Scientist: The target is NrdI from Staphylococcus aureus: MKIIYFSFTGNVRRFIKRTELENTLEITAENCMEPVHEPFIIVTGTIGFGEVPEPVQSFLEVNHQYIRGVAASGNRNWGLNFAKAGRTISEEYNVPLLMKFELHGKNKDVIEFKNKVGNFNENHGREKVQSY

The starting binder is an antibody Fv: VH: EVQLVESGGGLVQPGGSLRLSCAASGFLLIDYTMNWVRQAPGKGLEWVGQIRSLALGSTTHYAESVKGRFTISRDDSKNSLYLQMNSLKTEDTAVYYCARFGGLLNKDDYWGQGTTVTVSS VL: DIVMTQTPLSLSVTPGQPASISCKSSQSLVGNSGKTFLNWVLQKPGQSPQRLIYEASNRDSGVPDRFSGSGSGTDFTLKISRVEAEDVGVYYCMQTRGLPTFGQGTKLEIK

A model of the two together, with the target as the first chain:
Amino acid sequence: MKIIYFSFTGNVRRFIKRTELENTLEITAENCMEPVHEPFIIVTGTIGFGEVPEPVQSFLEVNHQYIRGVAASGNRNWGLNFAKAGRTISEEYNVPLLMKFELHGKNKDVIEFKNKVGNFNENHGREKVQSY
Amino acid sequence: EVQLVESGGGLVQPGGSLRLSCAASGFLLIDYTMNWVRQAPGKGLEWVGQIRSLALGSTTHYAESVKGRFTISRDDSKNSLYLQMNSLKTEDTAVYYCARFGGLLNKDDYWGQGTTVTVSS
Amino acid sequence: DIVMTQTPLSLSVTPGQPASISCKSSQSLVGNSGKTFLNWVLQKPGQSPQRLIYEASNRDSGVPDRFSGSGSGTDFTLKISRVEAEDVGVYYCMQTRGLPTFGQGTKLEIK
């Protein structure tokens, strides 16, 4: 399963590096409009009042048909808006919100994400709505 | 709460220069594409230009009518958007608005109150 | 650039009667996502512009249900089922599929 991610301050990038997953692609200003032509899970941060970063929106404008799941990073100080970008994407594309984590995540979050990606690959023929 | 407040309008002679400001509160300008829109007296709305978010490279885009004369910039430390207007013409006389438009997933739309620019001898 | 064409440019309506405004775009406003990037914006006298409708048919919060948007592709309509005095102003269609552009505006007046 391909992991597409966007990182503001390095939090998501550090999280993804710690997973040691190999099939990953970071969204940048240069590639956010490029088609990927394969199923993916997206991992994103949150901006403003729980909103989706612009590069992630550009990427999904082109690639929405290949999204299979989402995970989101946020700050718990936002309360109900904590990692809301994940819910926004999950609801828009009817894909599971696999997890939410704070900042760069704890070691338990990394293990949980890797397990969910592994389980998702085993269930590739079925998409789960709201697996979290 | 989100607010956009324009300032810096005034009277200027043709060929002159003026810098408009838009102070944002309730969000970071660097996270969003921001737009300038103008309205000449008794006329319709005309998009002037935009600056894209920092994550999209802060690229700028302009209407043909202002290319080469107007420059959009952003000051992250002041959370402020600017419109530098050079070589002003009488047809640049307008109320100038800054705006954040809703998009694919972030749906909210915000407009400032506007600031008036008069280009006259 | 995507050209937006509104008709009529001026509309005079008796209170309580319906109004209809047409907008045509030079290109499809349907994005790769399947969403339609067409907004309706109202500017009341002496006020800043305010969006009424997004994605062709969705009312913004606080917009009365007498306002409705319809259409897809290149042809769009804003309807007001029963015009009230507070509806006076200039209505613009606006697209964000590409770099933003506006229609010419339709001035709504009360007879």

Where does it sit?

Colleague: It covers a target loop spanning Ile47 to Val52, a helix bearing Glu54, Pro55, Gln57 and Glu61, and nearby Phe6, Phe8, Glu92 and Tyr93. All structures and outcomes here are computed predictions, not assay results. Binder residues are marked VH or VL and numbered sequentially along each chain, not by an antibody scheme. Unmarked residues are the target's.

Scientist: What comes of the first step, VH Asp31Glu, VH Leu56Met and VH Asp109Glu?

Colleague: The design is more likely to bind, by the model, and becomes the running best. The longer VH Glu31 keeps Ile47, reaches Phe8 and hydrogen-bonds to the Gly48 backbone. VH Met56 keeps the leucine's contacts with Glu54 and Pro55 and adds Cys32. VH 109 has no steady contact either way. Extra reach probably helps, though no edit is isolated.

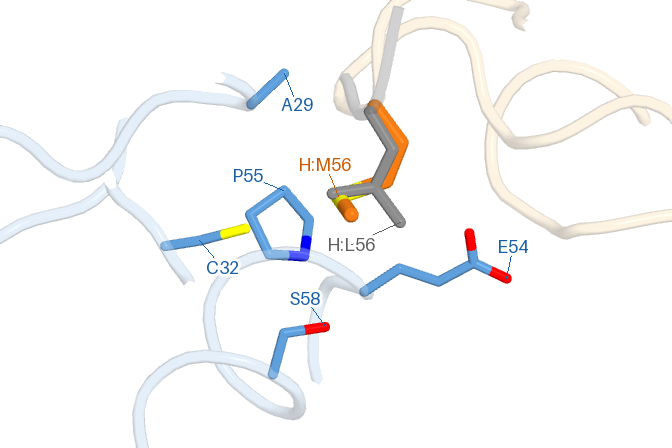
VH Leu56Met near target Cys32, Glu54 and Pro55, with the old side chain gray, the new one orange and target residues blue. Each close-up shows one of several predicted models, with close polar atoms joined by dashes; the description keeps to bonds found in a majority of the models.

Scientist: What about VH Ile30Gln, VH Gly103Leu and VH Asp108Asn?

Colleague: Predicted binding is about as likely as before, so the running best stands. VH Asn108 removes a negative charge beside Glu51, but VH Gln30 loses the isoleucine's contact with Phe8. VH Leu103, like the glycine, only grazes Gln57. A gain and a loss may cancel.

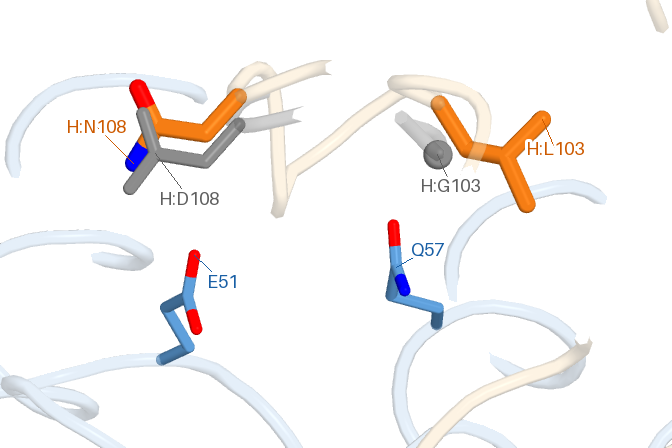
VH Asp108Asn and VH Gly103Leu with target Glu51 and Gln57.

Scientist: And VH Gly57Leu, VH Asp108Asn and VL Arg97Lys?

Colleague: The model finds binding about equally likely, and these edits are not kept. VH Leu57 rests against Ala29, which the glycine hardly reaches, and VH Asn108 again removes the like charge while only brushing Glu51. VL 97 makes no lasting contact as either residue.

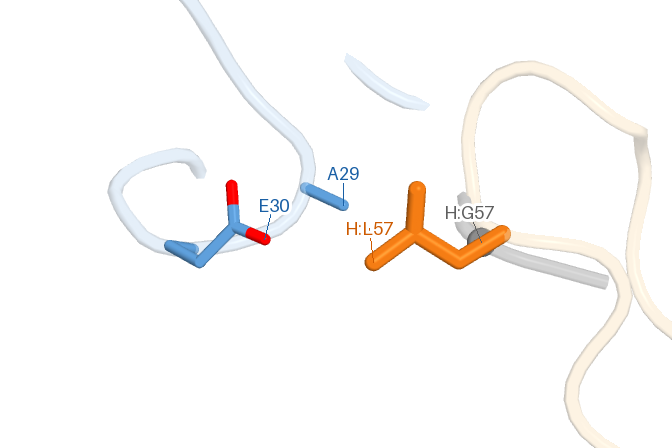
VH Gly57Leu with target Ala29 and Glu30.

Scientist: Suppose the step combines VH Gly57Leu, VH Gly103Leu and VH Asp108Asn.

Colleague: That is more likely to bind, by the model, and all three join the running best. VH Leu57 again meets Ala29, VH Leu103 still grazes Gln57, and VH Asn108 now hydrogen-bonds to Glu51. An amide can donate a hydrogen bond to a carboxylate that aspartate would repel. Each edit has already appeared in a neutral step, so the benefit seems to depend on the combination.

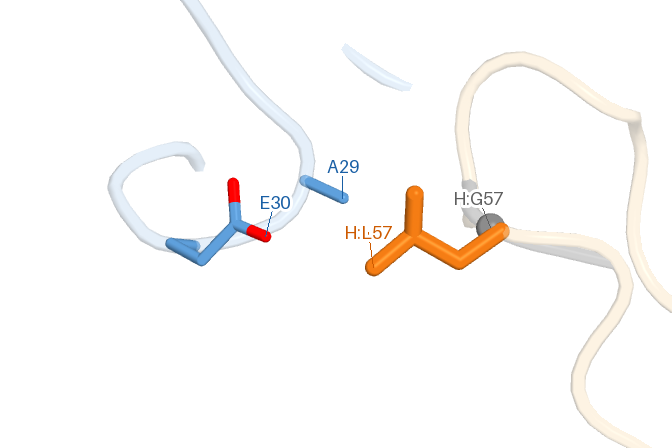
VH Gly57Leu beside target Ala29 and Glu30.

Scientist: How do VH Glu31Phe, VH Met56Asp and VH Asn108Ala fare?

Colleague: Binding becomes far less likely in the prediction, so they are dropped. VH Phe31 still touches Phe8 and Ile47 but loses the hydrogen bond to Gly48. VH Asp56 gives up Ala29 and Cys32 and puts a negative charge beside Glu54. VH Ala108 loses the bond to Glu51. Any of these could contribute.

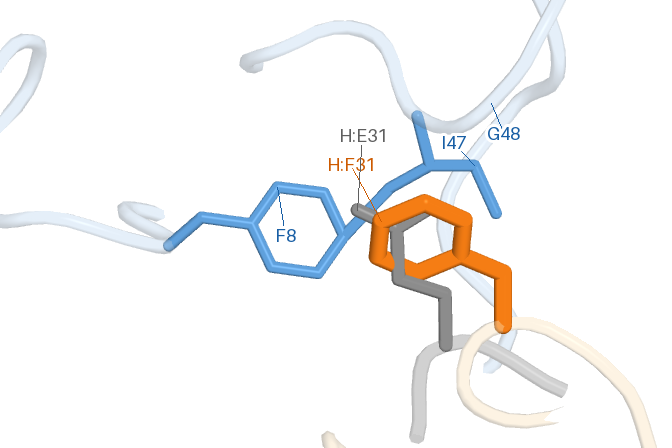
VH Glu31Phe with target Phe8, Ile47 and Gly48.

Scientist: What of VH Met56Asp, VH Leu57Gly and VH Asn108Gly?

Colleague: By the model, this is far less likely to bind than the running best. The glycines give up the packing on Ala29 and the bond to Glu51. VH Asp56 again sits near Glu54, and VH Ser53 loses its hydrogen bonds to that residue, which suggests that repulsion disturbs the neighbouring contacts too.

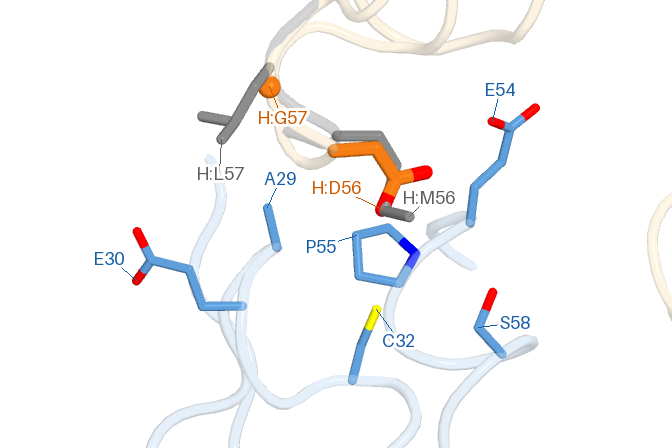
VH Met56Asp and VH Leu57Gly with target Ala29, Cys32, Glu54 and Pro55.

Scientist: What does VL Gly31Tyr do alone?

Colleague: It leaves the modelled likelihood of binding about unchanged and is not kept. The tyrosine lies against Glu61, which the glycine only skims, but VL Asn32 stops packing there and VH Ile30 leaves Phe8. It appears to trade contacts without a net gain.

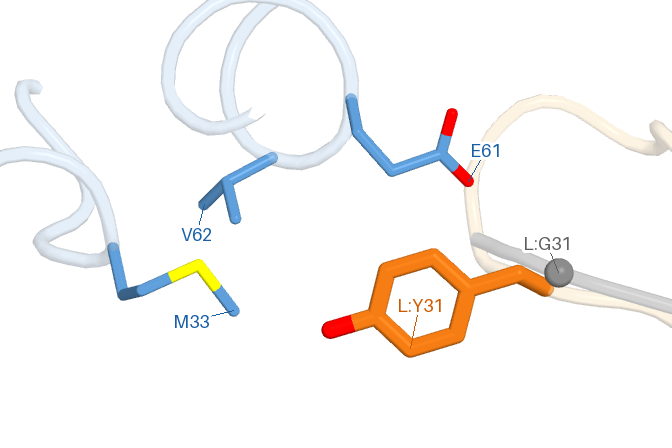
VL Gly31Tyr with target Met33, Glu61 and Val62.

Scientist: And going back with VH Leu103Gly?

Colleague: That is less likely to bind, by the model, so the leucine stays. This step isolates its value, yet the contacts don't explain it: only a faint touch on Gln57 disappears. Perhaps glycine makes the CDR-H3 loop too flexible.

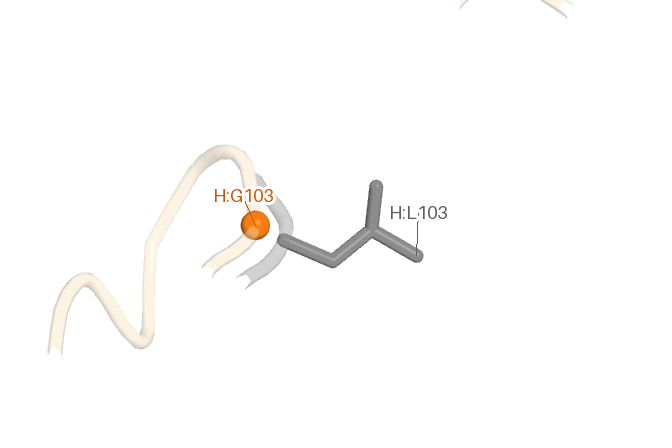
VH Leu103Gly, with no target residue close enough to be drawn.

Scientist: Take VH Glu31Leu, VH Ala55Asn and VH Asn106Val. What happens?

Colleague: The model makes binding far less likely, and the running best holds. VH Leu31 keeps its packing but loses the Gly48 bond. VH Asn55 keeps the alanine's neighbours, placing a polar amide against nonpolar Phe6, Phe8 and Pro55. VH Val106 retains only Glu51, losing the asparagine's packing and hydrogen bonds with Val52 and Gln57. All three are plausible costs.

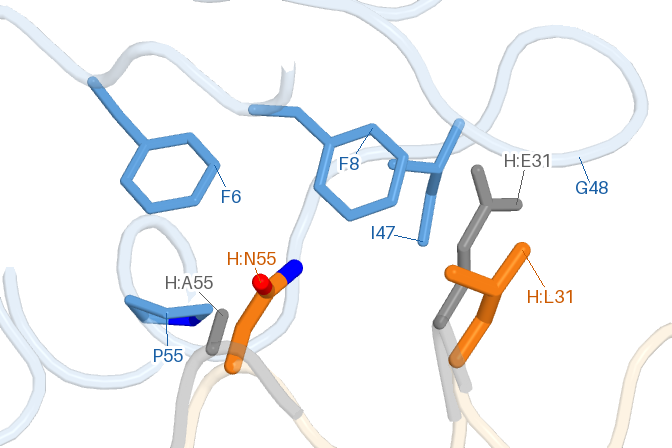
VH Ala55Asn and VH Glu31Leu with target Phe6, Phe8, Ile47, Gly48 and Pro55.

Scientist: How about VH Ser53Thr, VH Asn106Val and VL Ser33Tyr?

Colleague: This design is computed to be far less likely to bind and is set aside. VH Thr53 has a hydroxyl, yet loses the serine's hydrogen bonds to Glu54. VH Val106 again lets go of Val52 and Gln57. VL Tyr33 reaches Tyr93 but forfeits the serine's bonds to Glu61. The added packing apparently cannot replace the lost hydrogen bonds.

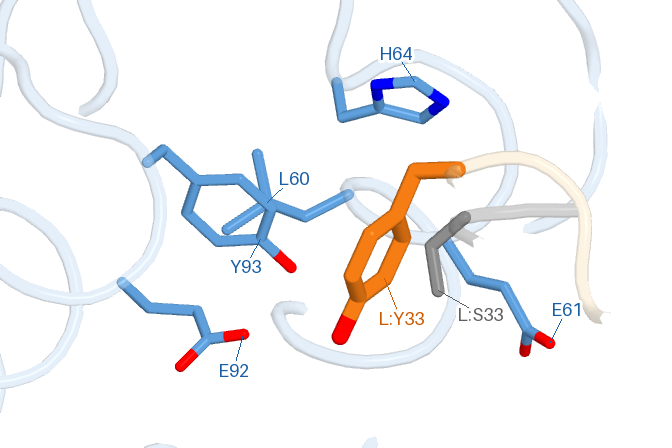
VL Ser33Tyr with target Glu61, His64 and Tyr93.

Scientist: What follows from VH Tyr110Ile?

Colleague: Binding is less likely, by the model, so the tyrosine remains. Neither residue has a steady target contact. Elsewhere, VH Tyr32 loses its bond to Gly48 and VH Ile30 leaves Phe8, though other contacts form. The effect looks indirect, possibly through support of the CDR-H3 base.

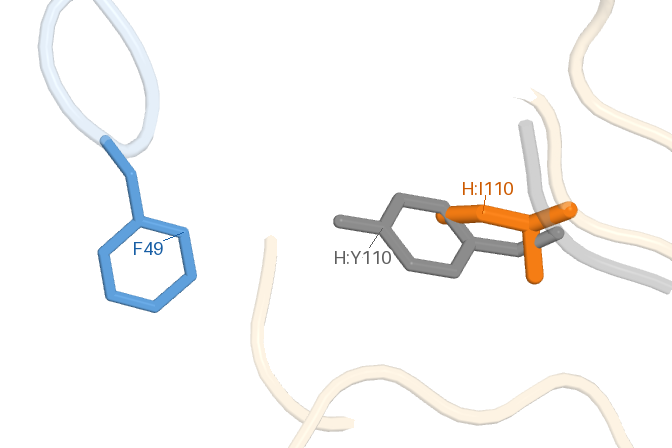
VH Tyr110Ile with target Phe49.

Scientist: And VH Thr33Gln, VH Leu105Lys and VL Ser33Lys?

Colleague: They make predicted binding far less likely and are discarded. Both lysines form salt bridges with Glu92, but VH Lys105 abandons the leucine's contacts with Val52, Gln57 and Tyr93, and VL Lys33 loses the bonds to Glu61. VH Gln33 still hydrogen-bonds to Glu54 but loses the backbone bond. Charge pairing seems a poor exchange for that fit.

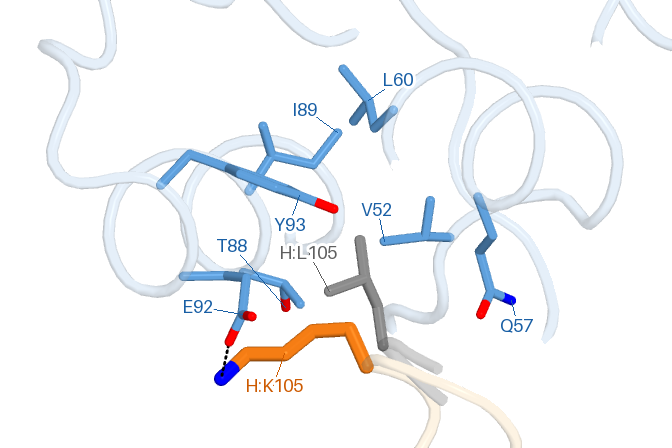
VH Leu105Lys with target Val52, Gln57, Thr88, Glu92 and Tyr93.

Scientist: What about VL Lys35Tyr?

Colleague: It is slightly more likely to bind, by the model, and becomes the running best. The lysine's salt bridge with Glu92 disappears, the tyrosine makes no steady contact, and VL Ser33 gains packing against Glu61. The contacts don't clearly explain the small gain, but that salt bridge appears dispensable.

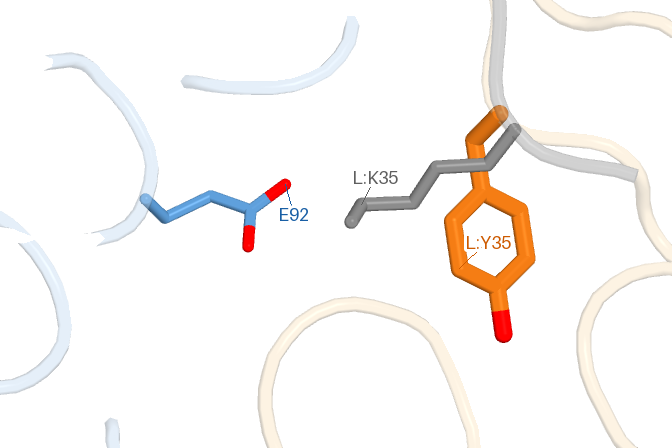
VL Lys35Tyr with target Glu92.

Scientist: How does a step with VH Tyr32Phe, VH Met56Pro and VL Val30Gln turn out?

Colleague: The model rates it far less likely to bind, so nothing carries forward. Lacking the hydroxyl, VH Phe32 keeps its packing but loses the hydrogen bonds to Gly48 and Glu51. VH Pro56 loses Ala29, Cys32 and Pro55, and may reshape its loop, since VH Ala55 also leaves Phe6 and Phe8. VL 30 has no steady contact before or after.

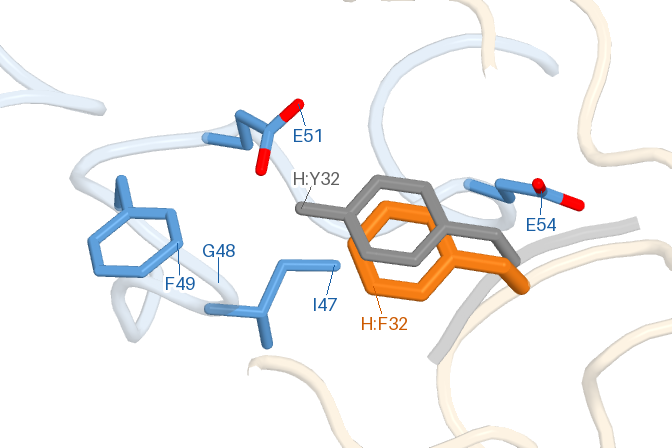
VH Tyr32Phe with target Ile47, Gly48 and Glu51.

Scientist: And VH Glu31Phe, VH Met56Asp and VH Glu109Asp?

Colleague: Binding is predicted to be far less likely, leaving the running best in place. The modelled placement is too uncertain to read new contacts from. The first two edits also appear in an earlier large drop, so losing the Gly48 bond and putting an acid near Glu54 are possible causes.

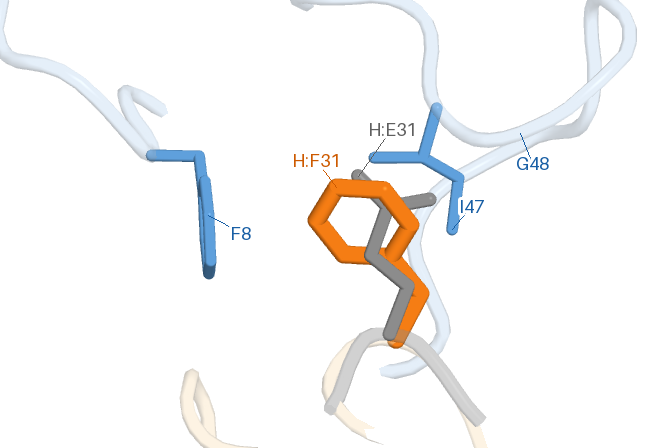
VH Glu31Phe near target Phe8, Ile47 and Gly48.

Scientist: What does VH Ala55Ile do?

Colleague: By the model, it makes binding far less likely, and the alanine stays. Isoleucine touches the same Phe6, Phe8 and Pro55, but VH Leu104 loses Gln57 and Glu61, and VH Asn106 loses its backbone bond to Gln57. The branched side chain may be too bulky, shifting the binder against the helix.

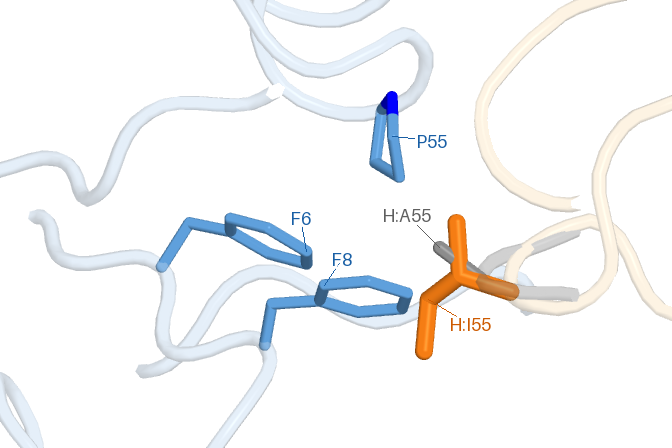
VH Ala55Ile with target Phe6, Phe8 and Pro55.

Scientist: Which design is best overall?

Colleague: The one carrying VH Asp31Glu, Leu56Met, Gly57Leu, Gly103Leu, Asp108Asn and Asp109Glu, plus VL Lys35Tyr. By the model it is far more likely to bind than the start, and its interface is confidently predicted. Its sequence is: VH: EVQLVESGGGLVQPGGSLRLSCAASGFLLIEYTMNWVRQAPGKGLEWVGQIRSLAMLSTTHYAESVKGRFTISRDDSKNSLYLQMNSLKTEDTAVYYCARFGLLLNKNEYWGQGTTVTVSS VL: DIVMTQTPLSLSVTPGQPASISCKSSQSLVGNSGYTFLNWVLQKPGQSPQRLIYEASNRDSGVPDRFSGSGSGTDFTLKISRVEAEDVGVYYCMQTRGLPTFGQGTKLEIK

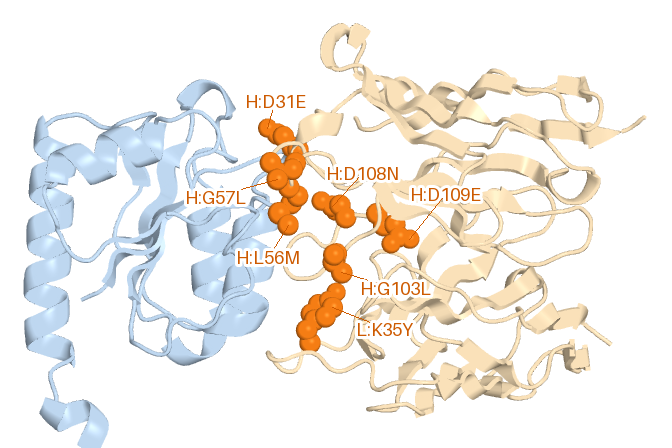
The whole final complex, with the target pale blue, the binder pale orange and side chains that differ from the start as orange spheres.

Scientist: So what does this target want from a binder?

Colleague: The predictions favor hydrogen-bonding partners for its glutamates: VH Tyr32 and VH Asn108 for Glu51, alongside a salt bridge from VH Arg100; VH Thr33 and VH Ser53 for Glu54; and VL Asn32 and VL Ser33 for Glu61. They also favor polar side chains that reach the target's backbone, as VH Glu31 and VH Tyr32 do at Gly48 and VH Asn106 does at Val52.

For packing, they favor a small alanine at VH 55, methionine at VH 56 against Cys32 and Pro55, and leucines at VH 57 against Ala29, VH 104 along the helix and VH 105 against Val52 and Tyr93. VH Leu103 and VH Tyr110 are worth keeping despite little direct contact.

They disfavor bulk at VH 55. Less certainly, because those edits come in groups, they disfavor aspartate or proline at VH 56, valine at VH 106, and giving up existing packing or hydrogen bonds for a salt bridge to Glu92.